# Reading substitutions in a minibinder against a DUF1398 protein

The target is a DUF1398 domain-containing protein from Chloroflexota, and the sequence used may be a single domain of it. The binding site is a mostly helical surface near the start of the chain, bordered by loops and strands.

Target sequence: MFTLAQMNELHDRLGNAETLQIYLQALNAIGVDTFSSFITDGHSEFLGKDGQKVVSPPAHEILTVATTSNREKFMEHLDRHLQGKTNYLEMSKGLAESGIAKWTFDTNRMMVTYYDKADNEMLAEEVK

Starting binder, 68 residues: MSPDERQAAKFLKALLDVILLAAKNGISAETPRVKNFFRQAVKQIGKYSPRRAREGREAVERFKEAQQ

The binding verdicts rest on predicted structures, so structures and outcomes alike are computed, not measured. Each round ranks a variant against the incumbent, the best design so far, and its substitutions carry forward only if it ranks higher.

## Round 1: Lys10 to His and Asp17 to Glu

Does changing Lys10 to His and Asp17 to Glu raise predicted binding?

Result: It doesn't; it lowers it. In the binder's first helix, Asp17 lies against target Arg13 and forms a salt bridge with it, while Lys10 has no regular partner. The variant cannot be placed reliably on the target. Glutamate keeps the charge, and its extra length may suit the bridge less well, but either substitution could be responsible. The starting design remains the incumbent.

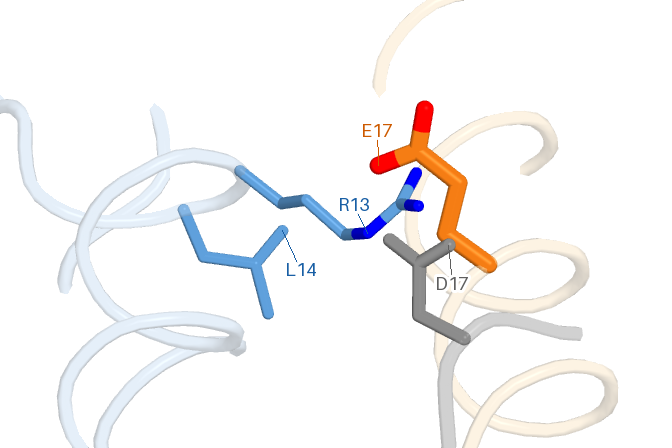
Asp17 to Glu near target Arg13 and Leu14, with the old side chain in gray, the new one in orange and target residues in blue. In every panel, a dashed line is a polar contact in that particular model; the discussion ignores those that don't recur across predictions.

## Round 2: Phe11 to Val

Does Phe11 to Val hurt modelled binding?

Result: No, it is essentially unchanged. Phe11, in the binder's first helix, rests on target Ile22, whereas the smaller valine only grazes target Leu14, Thr19 and Ile22. The aromatic ring therefore seems dispensable. The incumbent stays.

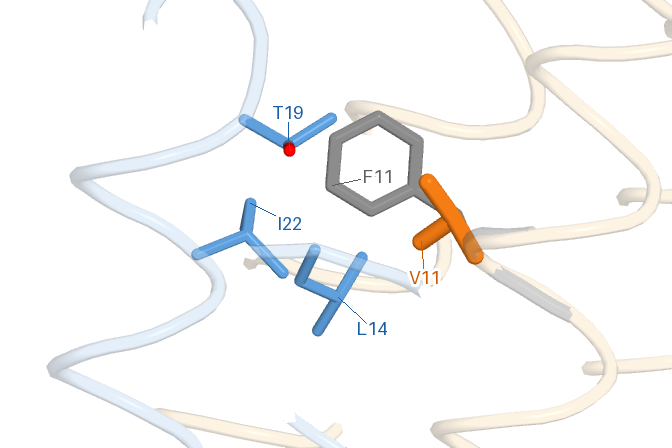
Phe11 to Val beside target Leu14, Thr19 and Ile22, with the old binder laid onto the new pose.

## Round 3: Phe11 to Gly and Ala14 to Gln

Does the variant with Phe11 to Gly and Ala14 to Gln lose predicted affinity?

Result: Yes, a great deal. These first-helix residues meet target Ile22 and Leu14 respectively in the incumbent, and the variant has no dependable binding arrangement. Glycine may loosen the helix, and glutamine may crowd a space that fits alanine, though the effects cannot be separated. Neither is kept.

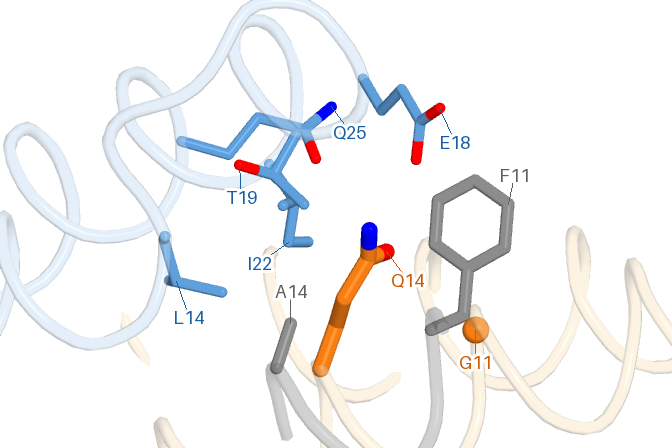
Phe11 to Gly and Ala14 to Gln, with target Leu14, Glu18, Thr19, Ile22 and Gln25.

## Round 4: Ala59 to Ile

Is Ala59 to Ile predicted to make the binder less effective?

Result: No; about equally effective. Position 59 lies in the binder's third helix, where neither side chain makes lasting contact with the target. Binder Phe37 picks up contact with target Ile22, without evident benefit, and the incumbent stands.

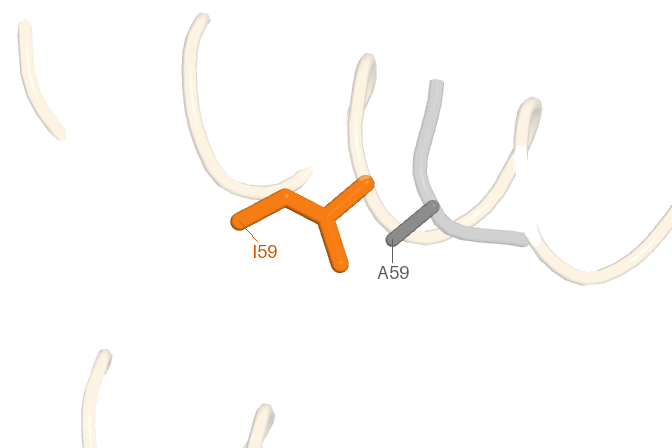
Ala59 to Ile, with no target residue close enough to be drawn.

## Round 5: Arg33 to Ser

Would the Arg33 to Ser variant be a stronger or a weaker candidate?

Result: Weaker, the prediction suggests. From the binder's second helix, Arg33 lies against target Asn28, hydrogen-bonds to its backbone and forms a salt bridge with target Asp33. With serine, the binder's placement becomes uncertain, plausibly because both the reach and the positive charge are gone. Arginine stays.

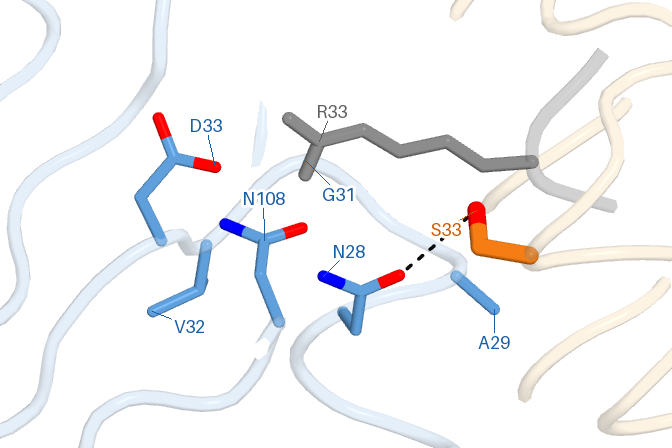
Arg33 to Ser, with target Asn28, Ala29, Gly31 and Asp33 among the residues drawn.

## Round 6: Phe11 to Gln and Gln44 to Leu

Are Phe11 to Gln and Gln44 to Leu together favourable or unfavourable for predicted binding?

Result: Favourable, by a large margin. Binder position 11 trades packing against target Ile22 for a hydrogen bond to the backbone of target Glu18. In the second helix, where Gln44 has no consistent contact, leucine settles against target Gln21 and Ile22. Binder Lys10, Ala14 and Phe37 also gain packing against target Glu18, Thr19 and Ile22 respectively.

An amide suits an accessible loop backbone, and leucine suits a hydrophobic neighbour, but neither substitution can take the credit alone. Both carry forward in the new incumbent.

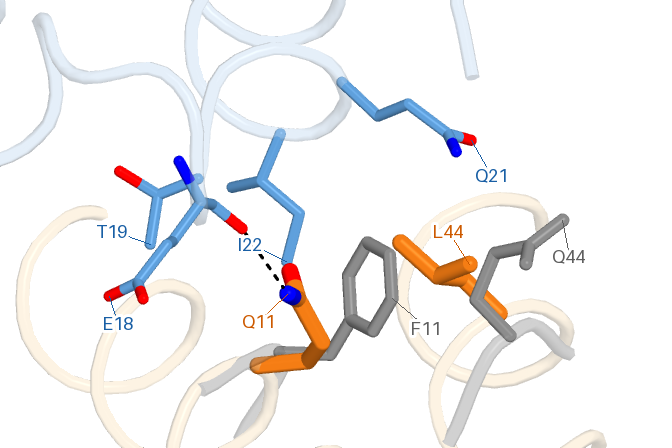
Phe11 to Gln and Gln44 to Leu near target Glu18, Thr19, Gln21 and Ile22, with the old binder laid onto the new pose.

## Round 7: Leu21 to Ile and Arg33 to Gln

Does changing Leu21 to Ile and Arg33 to Gln raise computed binding?

Result: It doesn't; it lowers it sharply. Leu21, in the binder's first helix, sits against target Glu9, Leu10 and Arg13, while binder Arg33 engages target Asn28, Ala29, Gly31 and Asp33. The variant yields no trustworthy pose. Losing arginine's charge is a likely cause, as in round 5, although isoleucine's different branching may contribute. Both substitutions are dropped.

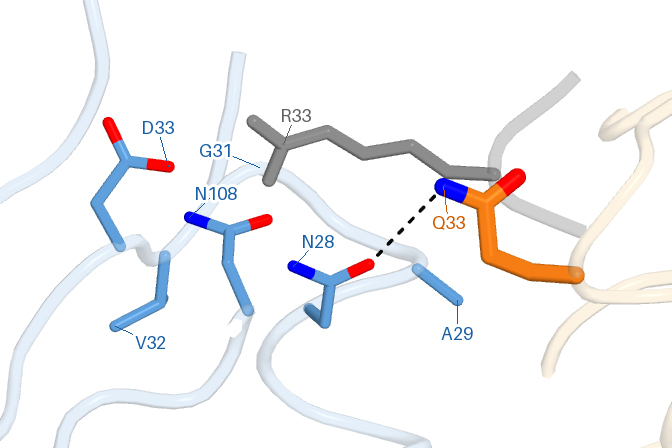
Arg33 to Gln beside target residues including Asn28, Ala29, Gly31 and Asp33.

## Round 8: Gln40 to Asn

Does Gln40 to Asn hurt predicted binding?

Result: No, it is essentially unchanged. Either amide at this second-helix position only brushes target Gln25, which may be why length matters little. Binder Gln11 gains contact with target Ile22, and binder Arg33 loses contact with target Gly31. The incumbent holds.

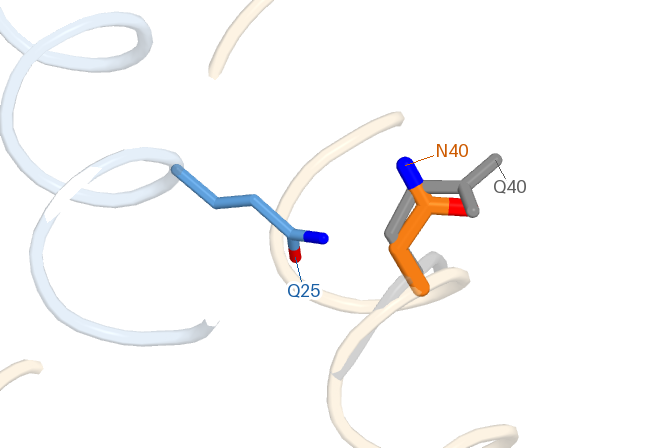
Gln40 to Asn beside target Gln25.

## Round 9: Leu44 to Met

Does the Leu44 to Met variant lose modelled affinity?

Result: Yes, and the loss is large. Methionine fails to keep leucine's contacts with target Gln21 and Ile22. Binder Gln11 also loses its hydrogen bond to target Glu18, and binder Ala14 leaves target Thr19. Hydrophobicity alone is apparently insufficient, and side-chain shape here may influence how the neighbouring helix sits. Leucine stays.

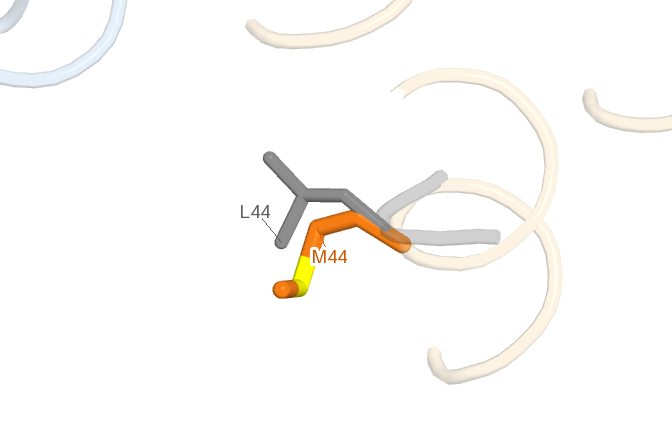
Leu44 to Met, with the old binder laid onto the new pose and no target residue close enough to be drawn.

## Round 10: Lys10 to Tyr

Is Lys10 to Tyr expected to make the binder less effective?

Result: Yes, far less effective. In this incumbent, Lys10 lies along target Glu18 and forms a salt bridge with it. Tyrosine keeps the packing but has no positive charge, which probably explains much of the decline. Binder Arg33 also loses touch with target Gly31. Lysine is retained.

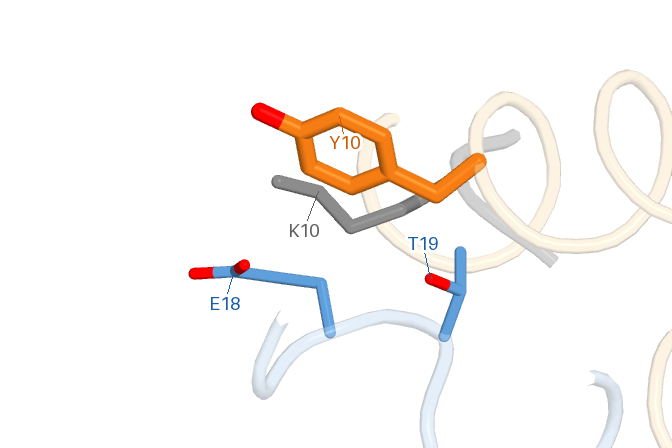
Lys10 to Tyr beside target Glu18 and Thr19.

## Round 11: Arg33 to Glu and Phe37 to Asp

Would Arg33 to Glu with Phe37 to Asp give a stronger or a weaker candidate?

Result: Much weaker, by prediction. In the incumbent's second helix, Arg33 pairs with target Asp33, and Phe37 covers target Ile22, Gln25, Ala26 and Ala29. The variant finds no convincing position on the target. Glutamate could repel the target's aspartate, and a charge at binder position 37 would suit that largely nonpolar patch poorly. Their separate costs are unknown, and neither is kept.

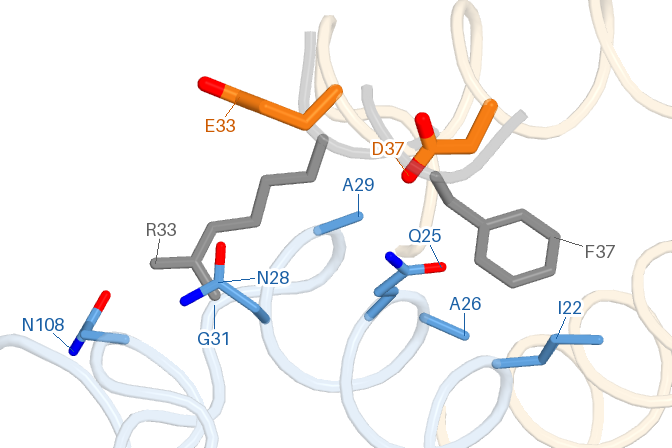
Arg33 to Glu and Phe37 to Asp near target residues including Ile22, Gln25, Ala26, Asn28 and Ala29.

## Round 12: Leu44 to Asn

Is Leu44 to Asn favourable or unfavourable for computed binding?

Result: Strongly unfavourable. Asparagine does not maintain leucine's packing against target Gln21 and Ile22. Binder Lys10 and Ala14 lose their packing against target Glu18 and Thr19, and the hydrogen bond from binder Gln11 goes too. A short polar side chain may be unable to support this end of the interface. The incumbent is unchanged.

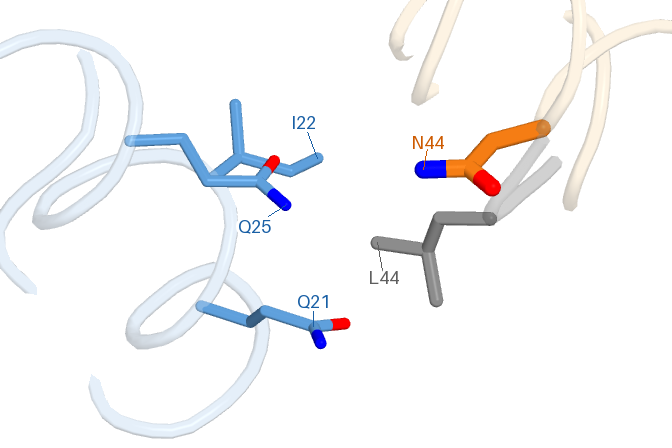
Leu44 to Asn with target Gln21, Ile22 and Gln25.

## Round 13: Leu21 to Phe

Does Leu21 to Phe raise predicted binding?

Result: It does. Phenylalanine keeps leucine's contacts with target Glu9 and Leu10, gives up target Arg13, and reaches target Gln6 and Ile30. The larger ring probably fills the space between these helical residues more fully. Binder Asp17 stops packing against target Arg13 but keeps the salt bridge. Phe21 joins Gln11 and Leu44 in the new incumbent.

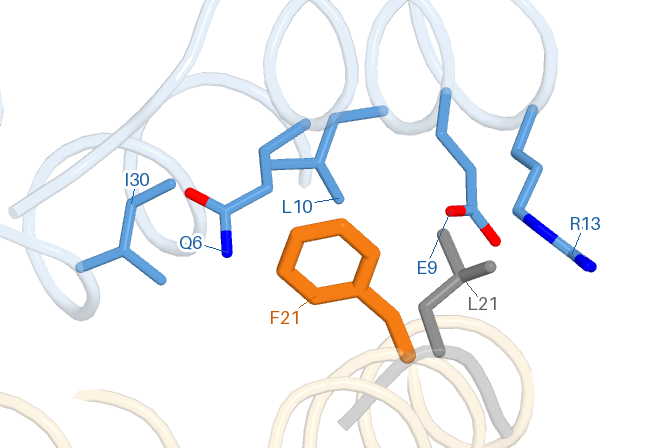
Leu21 to Phe among target Gln6, Glu9, Leu10, Arg13 and Ile30.

## Round 14: Ala14 to Ile and Asn25 to Thr

Do Ala14 to Ile and Asn25 to Thr together hurt modelled binding?

Result: Yes, severely. Along the incumbent's first helix, Ala14 nestles against target Thr19 and Ile22, and Asn25 touches and hydrogen-bonds to target Gln6. No reliable complex emerges for the variant. Isoleucine may be too bulky, and threonine may miss the hydrogen bond, but this round isolates neither effect. Both are discarded.

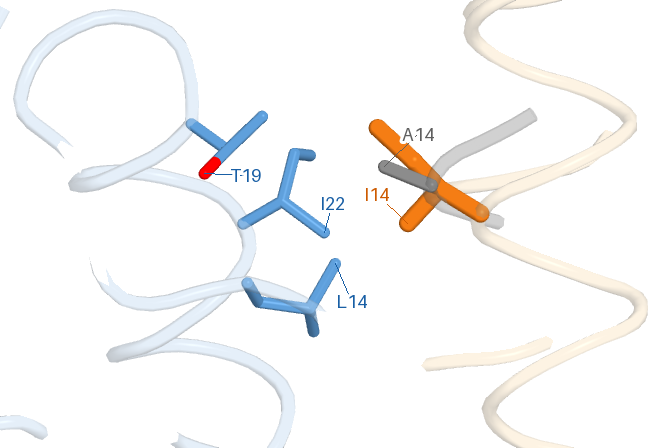
Ala14 to Ile beside target Leu14, Thr19 and Ile22.

## Round 15: Ala14 to Asn

Does the Ala14 to Asn variant lose predicted affinity?

Result: Yes, it does. Binder position 14 keeps target Ile22 but exchanges target Thr19 for Leu14. Binder Lys10 loses its packing with target Glu18, binder Gln11 loses its hydrogen bond, and binder Leu44 leaves target Ile22. At the other end, binder Lys24 and Asn25 gain contacts with target Glu9, as does binder Ile27 with target Ile30. The pattern suggests that extra bulk tilts the binder. Alanine stays.

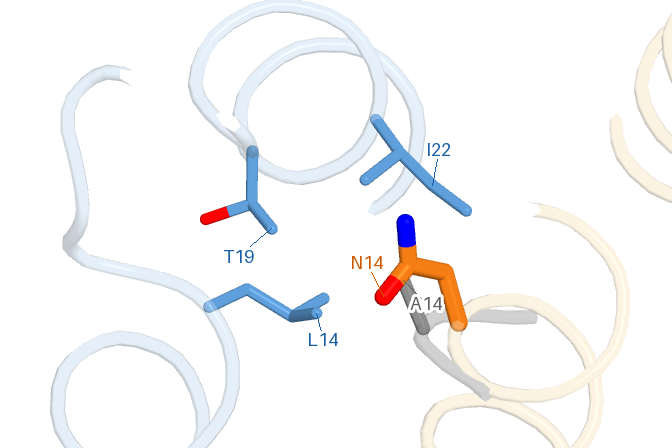
Ala14 to Asn beside target Leu14, Thr19 and Ile22.

## Round 16: Ile27 to Tyr

Is Ile27 to Tyr predicted to make the binder less effective?

Result: No; about equally effective. Ile27, in a binder loop, only skims target Ile30. Tyrosine rests against target Gln6 and Ile30 and hydrogen-bonds to the glutamine, so the contacts do not explain the flat outcome. The incumbent stands.

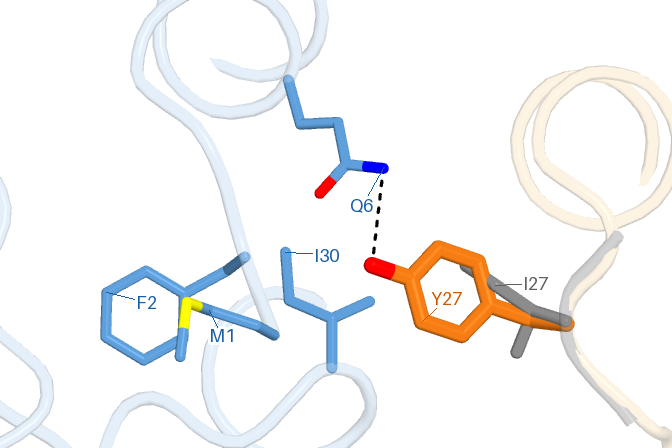
Ile27 to Tyr with target Met1, Phe2, Gln6 and Ile30.

## Round 17: Ala22 to Leu and Leu44 to Gln

Would Ala22 to Leu with Leu44 to Gln give a stronger or a weaker candidate?

Result: Neither; predicted binding seems equivalent. In the binder's first helix, Ala22 has no regular contact, and leucine just reaches target Ile30. Binder Gln44 preserves packing against target Ile22 and hydrogen-bonds to target Gln21 in place of packing on it. Glutamine may be adequate in this setting, or binder Leu22 may offset a loss, so leucine at position 44 cannot be called essential. Neither substitution carries forward.

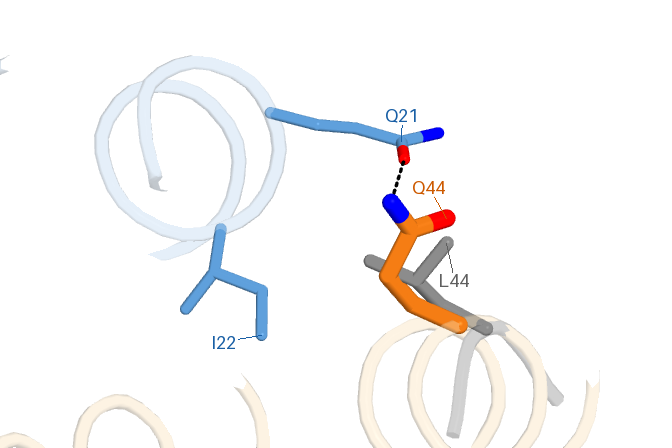
Leu44 to Gln beside target Gln21 and Ile22.

## Round 18: Gln40 to Asn

With Phe21 now in the binder, is Gln40 to Asn favourable or unfavourable for predicted binding?

Result: Neither; it looks neutral again. Both side chains make only glancing contact with target Gln25. Binder Asp17 regains packing against target Arg13 without a clear benefit, and the incumbent stays.

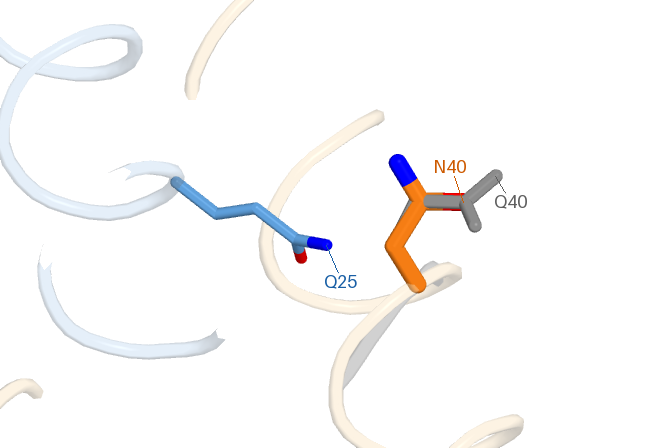
Gln40 to Asn next to target Gln25.

## What does this target want from a binder?

The best design overall comes from round 13. It carries Phe11 to Gln, Leu21 to Phe and Gln44 to Leu, ranks far above the start, and has a confidently predicted interface.

Final binder: MSPDERQAAKQLKALLDVILFAAKNGISAETPRVKNFFRQAVKLIGKYSPRRAREGREAVERFKEAQQ

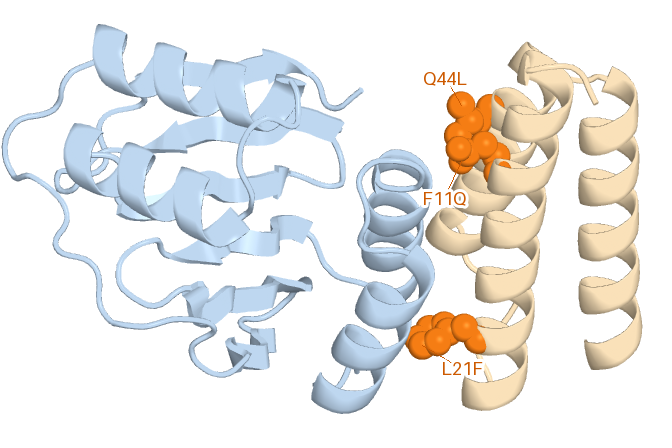
The whole final complex, with the target in pale blue, the binder in pale orange and the side chains that differ from the start as orange spheres.

The predictions favour two binder helices presenting well-fitted nonpolar side chains. Position 14 does best with a small alanine against target Thr19 and Ile22, while position 21 benefits from an aromatic ring reaching target Leu10 and Ile30. Binder Phe37 covers the helical face from target Ile22 to Ala29, though it is never tested alone. Binder Leu44, against target Gln21 and Ile22, is favoured together with binder Gln11, which hydrogen-bonds to the target's loop backbone. Glutamine is also tolerated at position 44 when the binder carries Phe21 and Leu22.

Around this packing, the predictions favour complementary charges, most clearly binder Lys10 opposite target Glu18 and binder Arg33 opposite target Asp33. Binder Asp17, Lys24 and Asn25 pair with target Arg13, Glu9 and Gln6 respectively, and binder Val18 rests on target Ala26, but their individual worth is not established.

The predictions argue against removing the positive charge at binder position 10 or 33, enlarging position 14, or putting methionine or asparagine at position 44. The substitutions tried at positions 27, 40 and 59 leave modelled binding about the same, so an added contact does not by itself make a better design.